# Substitutions in a minibinder against TfoX

The target was the competence protein TfoX from Rhizobium.

Target sequence: MTSEATRGLALDFAGQIAPAGCIDIRRFFGGSALVRNGAQFGFVMKGTLYLRVDEAMRAEFEADGSEPFSYRAAGREVTVRRYYAVPAHVIDDPALLHSYAERALHATPTPAIGSPTRSWPSPRLANA

Starting binder sequence: QLSKKEIKKIIKKYFIKIMAYIEESDVEGSPEADQMFDSALRFFIDIMEALGGVDFDLEEEEEEEQ

Backbone model:
Amino acid sequence: MTSEATRGLALDFAGQIAPAGCIDIRRFFGGSALVRNGAQFGFVMKGTLYLRVDEAMRAEFEADGSEPFSYRAAGREVTVRRYYAVPAHVIDDPALLHSYAERALHATPTPAIGSPTRSWPSPRLANA
Amino acid sequence: QLSKKEIKKIIKKYFIKIMAYIEESDVEGSPEADQMFDSALRFFIDIMEALGGVDFDLEEEEEEEQ
Repeated sequence: MTSEATRGLALDFAGQIAPAGCIDIRRFFGGSALVRNGAQFGFVMKGTLYLRVDEAMRAEFEADGSEPFSYRAAGREVTVRRYYAVPAHVIDDPALLHSYAERALHATPTPAIGSPTRSWPSPRLANA
Repeated sequence: QLSKKEIKKIIKKYFIKIMAYIEESDVEGSPEADQMFDSALRFFIDIMEALGGVDFDLEEEEEEEQ
């Protein structure tokens, strides 16, 4: 099941970005959304991690050859330029992934309710 | 009264229309459009969770509504 594999990936990415319990994983149209205090700063669909981008992040990701999220519905293709696929070199670099995920959270509008947290502690990457 | 099939069709229809409208109306993504877009995503995420695991792909899973 691609949905189960996608959720597993989302949990793995969340653990690389922040300590357990800091990022919620929610269902989203056959994928998994990464949510922090009500802010959906990213999601995983069909095995690909997408992060919310601002103008600076978009330019950086495009320079790395990343593309925006797109989907086909009702006979048309919709391109969502607010979310970009995270380049493989970022995914393979925990510190860089953490940095981009933090920027993604800051690029996400604050929910009207709750106490949004704009950052999180770095995850412990030292495996015992 | 609403069946799960009817609810799924409504959710998908409005999600597609809202996202397409925002992207087609504001190519650059103004702060207002950003707020509307992310609020819509959160709304649909919340609805899918509230429906107790009703899940469907964004690809063509729509029911014909002629």

Every structure and outcome described here was computed, and none was measured.

## Variant 1: L41I, V54D and F56E

The substitutions replaced binder Leu41 in helix 2 and loop residues Val54 and Phe56. Their original contacts were unknown, since the starting design could not be placed reliably on the target.

Predicted affinity was higher, making this the reference, the best design so far and the basis for further substitutions. Ile41 rested against target Gln40, while Asp54 grazed target Arg27 and Glu56 grazed target Phe29 and Gly30. A more acidic loop may have suited this arginine-rich surface, but no substitution was tested alone.

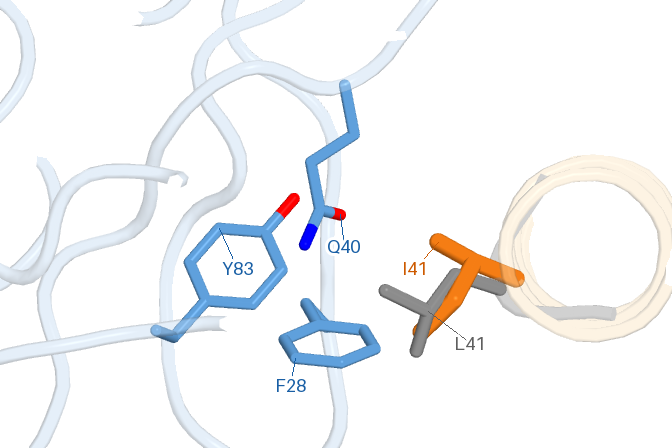
L41I near target Phe28, Gln40 and Tyr83, with the old side chain gray, the new one orange and target residues blue. The close-ups each come from a single predicted structure, whose polar contacts are dashed; the text counts only contacts that most of the models share.

## Variant 2: I41V and L58F

Binder Ile41 lay against target Gln40, and loop residue Leu58 against target Phe29, Phe69 and Tyr71. With the first shortened and the second made aromatic, computed binding was about level, and the reference stayed. Val41 kept its contact, and Phe58 additionally reached target Phe28 and Met45. Broader contact brought no evident benefit.

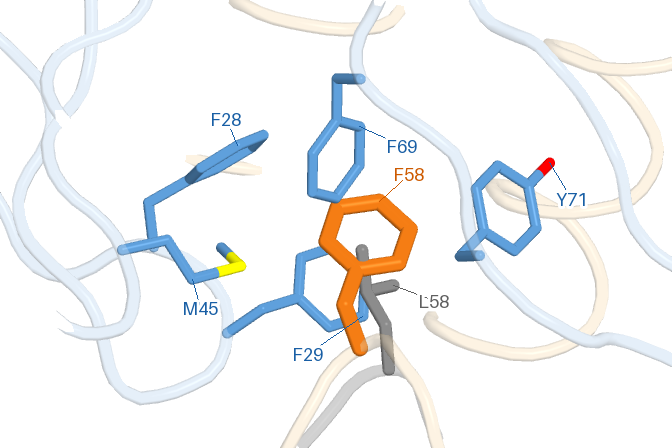
L58F among target Phe28, Phe29, Met45, Phe69 and Tyr71.

## Variant 3: I16M and E62D

Ile16, in binder helix 1, only brushed target Tyr71 and Ala73, while loop residue Glu62 lay against target Arg72. Predicted affinity hardly changed, and neither substitution was kept. Met16 contacted target Phe29 and Tyr71, and both it and binder Ala20 made backbone hydrogen bonds to Tyr71. Asp62 had no lasting partner, and contacts elsewhere with target Phe28 and Arg26 were lost, possibly cancelling the gains.

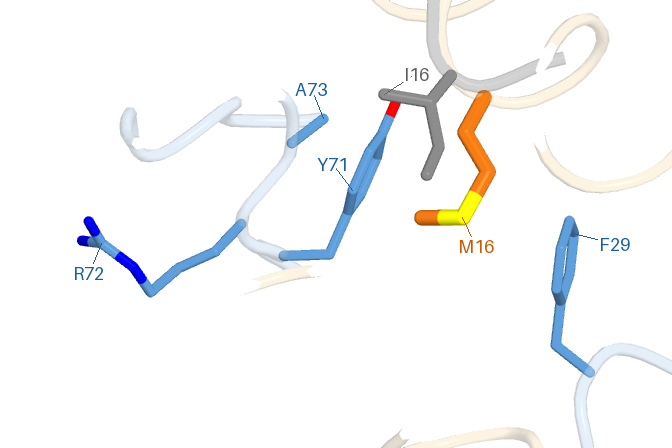
I16M beside target Phe29, Tyr71, Arg72 and Ala73.

## Variant 4: I16L and D55E

Binder Ile16, loosely touching target Tyr71 and Ala73, became leucine. Loop residue Asp55, which skimmed target Arg27 through Gly30, became glutamate.

The pair was computed to be favorable and entered the reference. In a shifted pose, Leu16 settled against target Phe29 and Tyr71, and binder Leu16 and Ala20 made backbone hydrogen bonds to Tyr71. Glu55 only grazed target Arg27. Leucine branches farther from the backbone than isoleucine, which may have suited both the helix and the aromatic surface, although Met16 had made similar contacts without a gain.

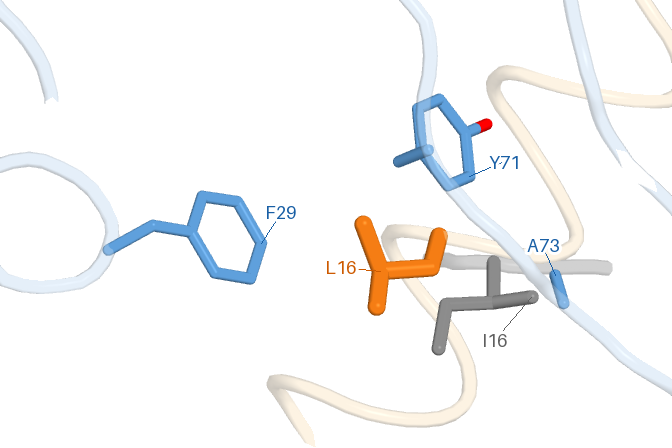
I16L beside target Phe29, Tyr71 and Ala73.

## Variant 5: F15I and P31T

Binder Phe15, in helix 1, sat against target Phe28 and Phe29; Pro31, in helix 2, had no regular target partner. Computed binding went down, and both substitutions were dropped. Ile15 retained target Phe29 but not Phe28. The smaller side chain probably covered this aromatic pair less well, though P31T may also have mattered.

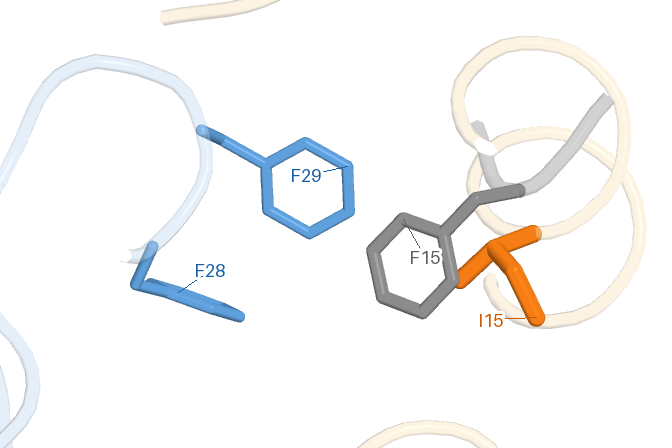
F15I next to target Phe28 and Phe29.

## Variant 6: L16I and I45V

Binder Leu16 contacted target Phe29 and Tyr71, and Ile45 in helix 2 contacted target Arg26 and Phe28. The variant's predicted affinity was lower, so the reference stood. The pose moved, and Ile16 lost target Phe29 and its backbone hydrogen bond to Tyr71. Val45 kept its partners, but binder Glu49 lost a salt bridge to target Arg26. This suggested a preference for leucine at position 16 without isolating it.

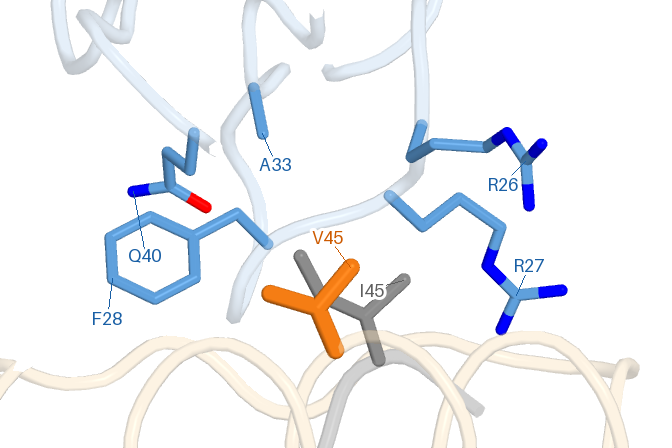
I45V near target Arg26, Arg27, Phe28, Ala33 and Gln40.

## Variant 7: L16R and E28L

Arginine replaced binder Leu16 against target Phe29 and Tyr71, and leucine replaced loop residue Glu28, which brushed target Arg81. The combination was computed to be unfavorable and was discarded. Arg16 still met both rings, and Leu28 leaned on target Arg81, but binder positions 16 and 20 lost their backbone hydrogen bonds to Tyr71. A long, charged side chain may have seated helix 1 less well.

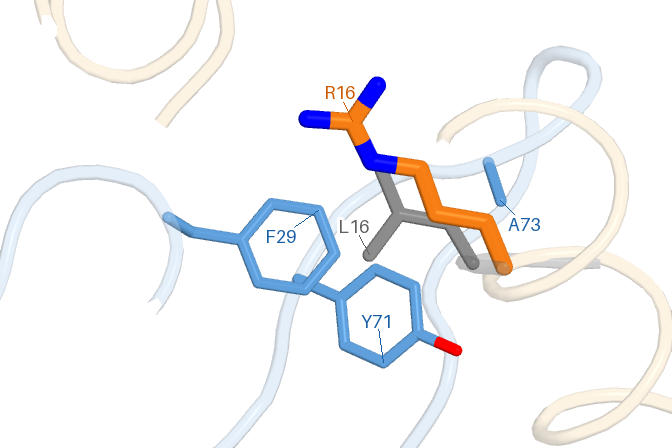
L16R beside target Phe29, Tyr71 and Ala73.

## Variant 8: R42Y and E55D

In binder helix 2, Arg42 hydrogen-bonded to the backbone of target Gly38; loop residue Glu55 grazed target Arg27. Computed binding stayed about the same, leaving the reference in place. Tyr42 contacted target Ala39, Gln40 and Pro111 and hydrogen-bonded to the Pro109 backbone, while Asp55 formed a salt bridge with target Arg27. Binder Ile45 lost target Phe28, perhaps offsetting these additions.

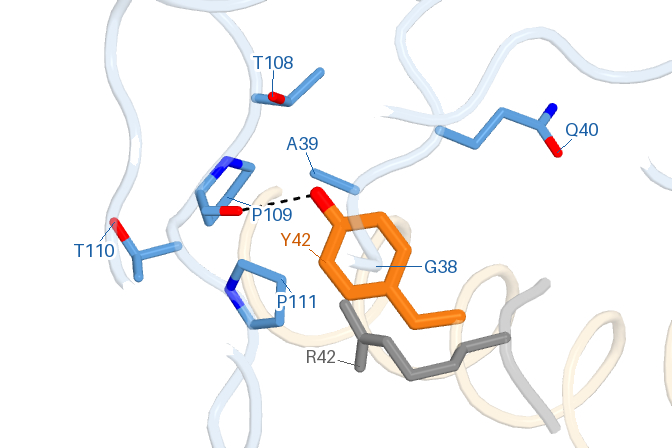
R42Y amid target Gly38 to Gln40 and Thr108 to Pro111.

## Variant 9: D38N, F44H and L58I

In binder helix 2, Asp38 formed a salt bridge with target Arg52 and touched Pro109, while Phe44 lay against target Phe28 and Phe29. Loop residue Leu58 now only skimmed target Arg27.

Predicted affinity was far lower, and the variant was set aside. No reliable pose remained to explain why. Removing a charge and a hydrophobic ring together may have been more than this reference could tolerate.

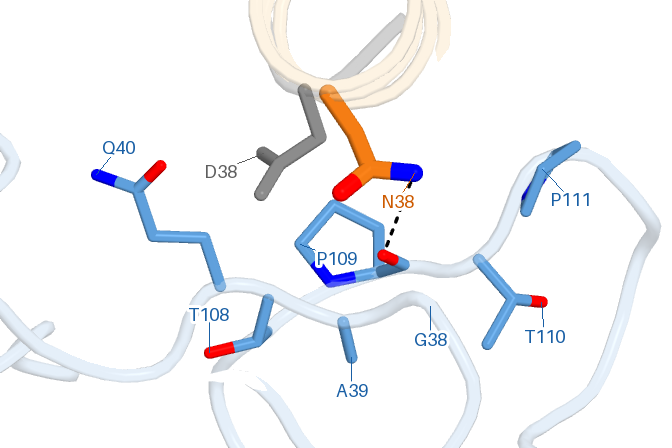
D38N near target Gly38 to Gln40 and Thr108 to Pro111.

## Variant 10: V27E, F43L and L58I

Binder Val27, in a loop, and Phe43, in helix 2, lacked persistent target contacts, while Leu58 skimmed target Arg27. The substitutions were computed to be roughly neutral and were not kept. Glu27 and Leu43 found no partners, and Ile58 merely brushed target Phe29, suggesting that all three were peripheral in this pose.

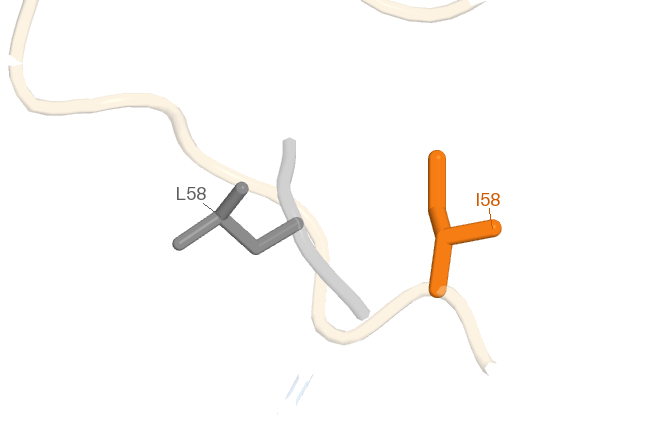
L58I with the old binder overlaid on the new pose and no target residue near enough to draw.

## Variant 11: D34E, M36V and F44D

All three sites lay in binder helix 2. Asp34 formed salt bridges with target Arg52 and Arg82, Met36 had no lasting contact, and Phe44 covered target Phe28 and Phe29. Computed binding went down sharply, and the reference was retained. The variant had no dependable pose. A carboxylate beside two phenylalanines would be costly to bury, and lengthening Asp34 could also have disturbed its salt bridges.

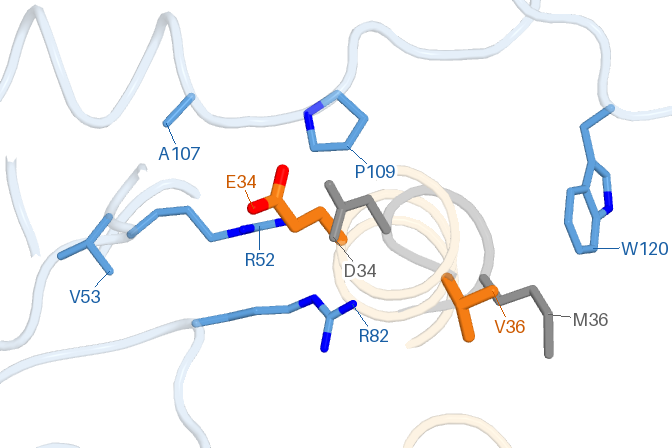
D34E and M36V overlaid on the earlier pose, near target Arg52, Arg82, Pro109 and Trp120.

## Variant 12: E23Q, Q35W and I45K

Glu23, in binder helix 1, touched target Val80, hydrogen-bonded to the Arg81 backbone and formed a salt bridge with Arg82. In helix 2, Gln35 grazed target Pro109 and Thr110, and Ile45 contacted target Arg26 and Phe28.

This set was computed to be strongly unfavorable and was dropped. The binder could no longer be placed confidently. Losing the salt bridge, adding a bulky ring and putting lysine beside target Arg26 were all plausible causes.

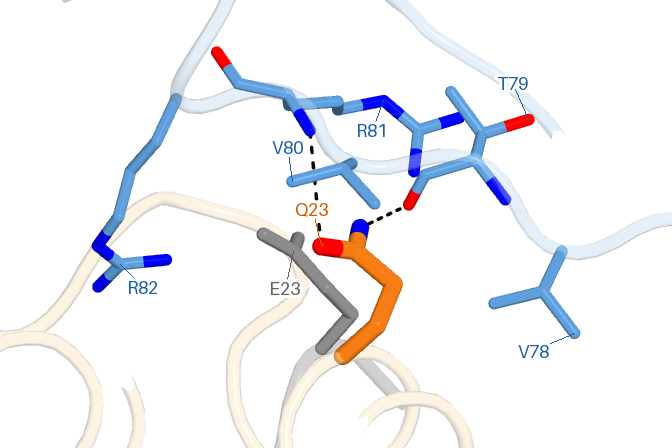
E23Q alongside target Val78 to Arg82.

## Variant 13: E32A, Q35R and E62D

Binder Glu32, in helix 2, had no regular partner; Gln35 lightly touched target Pro109 and Thr110, and Glu62 brushed target Phe29. Predicted affinity was similar, so nothing was carried forward. Arg35 rested on target Pro109, while Ala32 and Asp62 made no stable contacts. These sites apparently contributed little here.

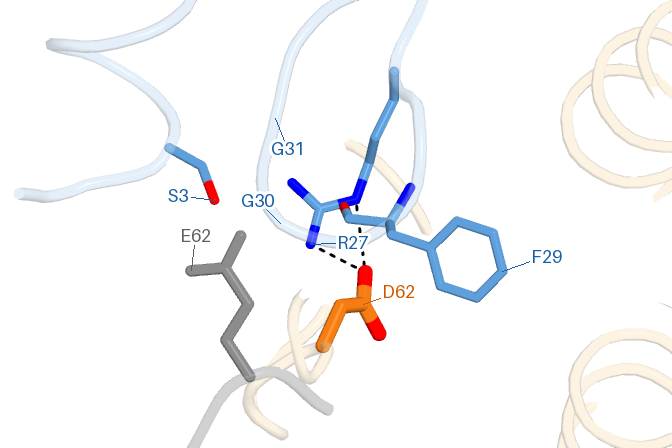
E62D with target Ser3, Arg27, Phe29, Gly30 and Gly31.

## Variant 14: E32L, F37W and E65F

Phe37, in binder helix 2, nestled against target Val80, Arg82 and Tyr83. Binder Glu32 had no steady partner, and loop residue Glu65 grazed target Phe29. Computed binding went down, and the reference held. No trustworthy pose emerged. Tryptophan may have been too large for its site, although replacing two acidic residues with hydrophobic ones could also have contributed.

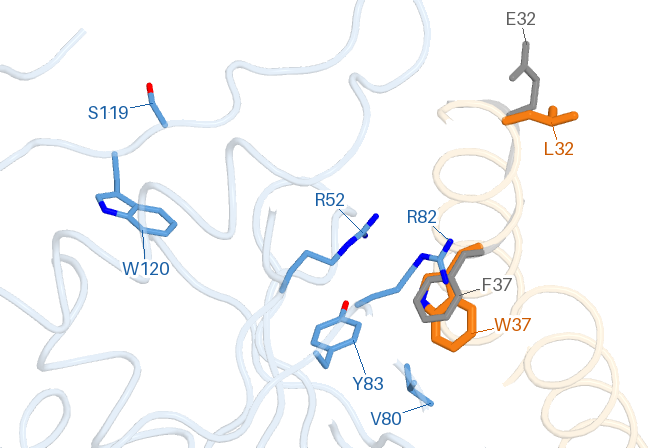
F37W and E32L with target Arg52, Val80, Arg82, Tyr83, Ser119 and Trp120.

## Variant 15: M19I, L58I and E59N

Met19, in binder helix 1, just reached target Tyr71. In the loop, Leu58 skimmed target Arg27 and Glu59 had no lasting contact.

With predicted affinity higher, this variant became the reference. Ile19 sat firmly against target Tyr71, binder Ile45 gained target Gln40, and neither Ile58 nor Asn59 held a steady contact. Since L58I had appeared in a neutral variant, closer packing at position 19 was a reasonable, though unisolated, explanation.

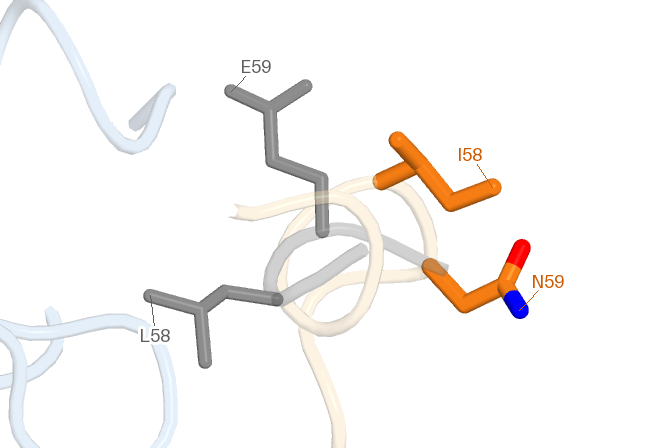
L58I and E59N with the old binder overlaid on the new pose and no target residue within drawing range.

## Variant 16: A20W and E23I

Binder Ala20, in helix 1, touched target Val78 and made a backbone hydrogen bond to Tyr71. Binder Glu23 engaged target Val80, Arg81 and Arg82.

Predicted affinity was much lower, and the pair was rejected. In a shifted pose, Trp20 lay against target Arg76 and Val78 without the Tyr71 bond, and Ile23 kept only target Val80. Added hydrophobic bulk apparently could not replace the lost hydrogen bonds and salt bridge.

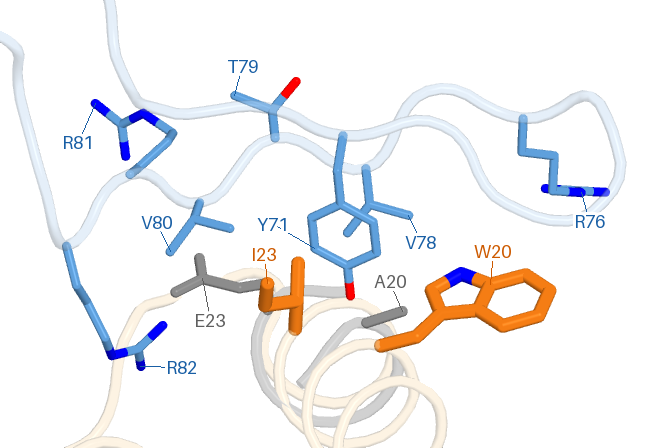
E23I and A20W beside target Tyr71, Arg76 and Val78 to Arg82.

## Variant 17: K13R and F44H

Lys13, in binder helix 1, had no persistent target contact, whereas Phe44 rested on target Phe28 and Phe29. Computed binding went up, and both substitutions joined the reference. His44 contacted target Phe29, and Arg13 remained unpartnered. Elsewhere, binder Asp57 gained a salt bridge with target Lys46, and binder Leu16 exchanged target Phe29 for Ala73. Histidine preserved a flat ring, but the contacts did not clearly explain the gain.

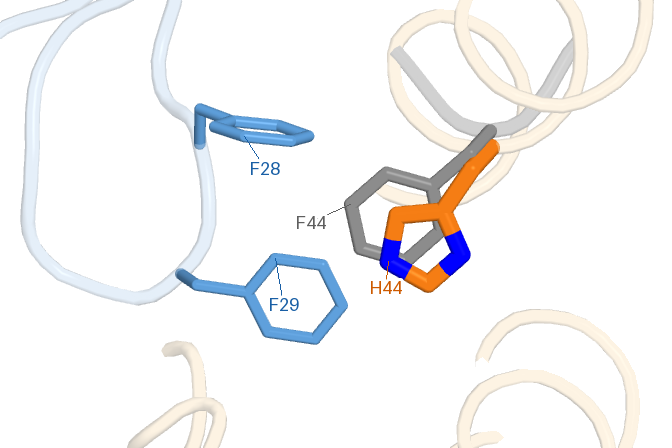
F44H next to target Phe28 and Phe29.

## Variant 18: D38N and E62D

In this reference, binder Asp38 touched target Pro109 without a salt bridge to Arg52, and binder Glu62 had no regular partner. The pair was computed to be favorable and was carried forward. Asn38 hydrogen-bonded to target Arg52, and Asp62 formed a salt bridge with target Arg72; either could have helped.

Context evidently mattered. E62D had made no such bridge in two neutral variants, and D38N, F44H and L58I, computed to be strongly unfavorable together in variant 9, now all belonged to the reference.

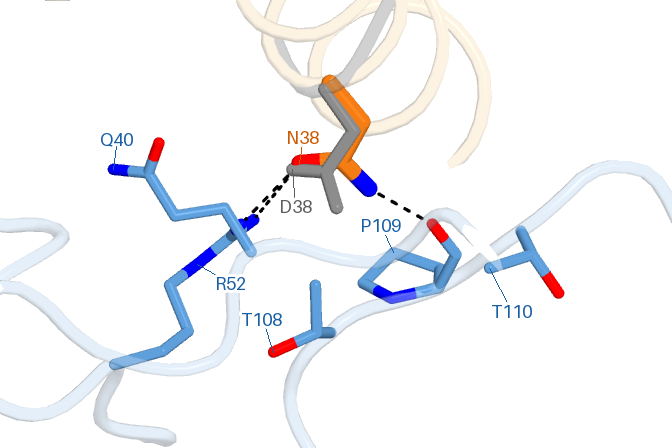
D38N near target Gln40, Arg52 and Thr108 to Thr110.

## Variant 19: I19S, R42K and D54A

Binder Ile19 lay against target Tyr71, Arg42 touched target Gly38 and hydrogen-bonded to its backbone, and Asp54 formed a salt bridge with target Arg27. Computed binding went down steeply, and the reference was unchanged. No reliable pose was found. Serine offers little packing surface, lysine lacks arginine's hydrogen-bonding geometry, and alanine carries no charge, so several interactions may have weakened at once.

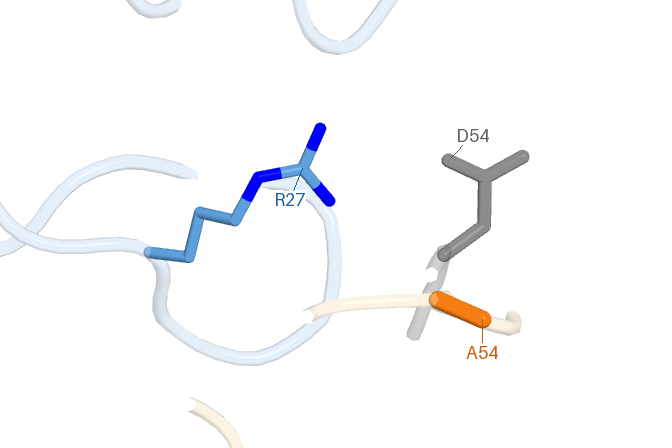
D54A overlaid on the earlier pose, beside target Arg27.

## The overall best design

Variant 18 was best, with predicted affinity far higher than the starting design's and a confidently modelled interface. It carried K13R, I16L, M19I, D38N, L41I, F44H, V54D, D55E, F56E, L58I, E59N and E62D.

Final binder sequence: QLSKKEIKKIIKRYFLKIIAYIEESDVEGSPEADQMFNSAIRFHIDIMEALGGDEEDINEEDEEEQ

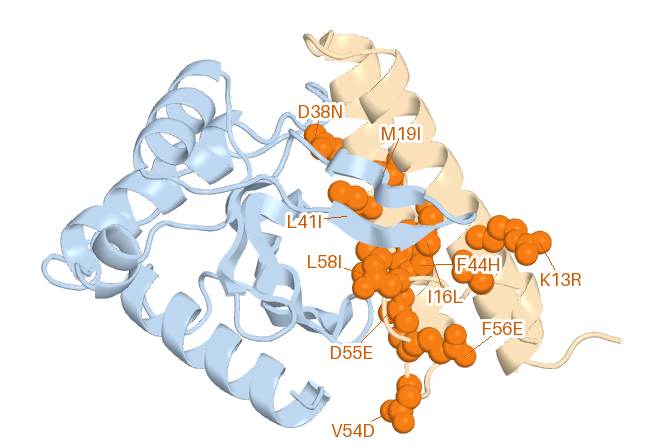
The final complex, with the target pale blue, the binder pale orange and side chains that differ from the start as orange spheres.

## What this target wants from a binder

The predictions favored covering the target's aromatic residues with rings and medium-sized hydrophobic side chains. Binder Phe15 and His44 met target Phe28 and Phe29, binder Leu16 and Ile19 met target Tyr71, and binder Phe37 and Ile41 met target Tyr83. Binder Ile45 and Ile58 extended this packing, and the small Ala20 made a backbone hydrogen bond to target Tyr71.

They also favored acidic or hydrogen-bonding partners for the target's basic residues: binder Glu23, Asp26 and Asp34 for target Arg82; Asp34 and Asn38 for target Arg52; Asp46 and Glu49 for target Arg26; and loop residues Asp54, Asp57 and Asp62 for target Arg27, Lys46 and Arg72, respectively.

The predictions disfavored variants that put charge at binder positions 16, 44 or 45, tryptophan at 20 or 37, or smaller side chains at 15 or 19, or that removed the acid at 23 or 54. Because substitutions always came in groups, each preference remained an inference, and its effect could depend on the surrounding sequence.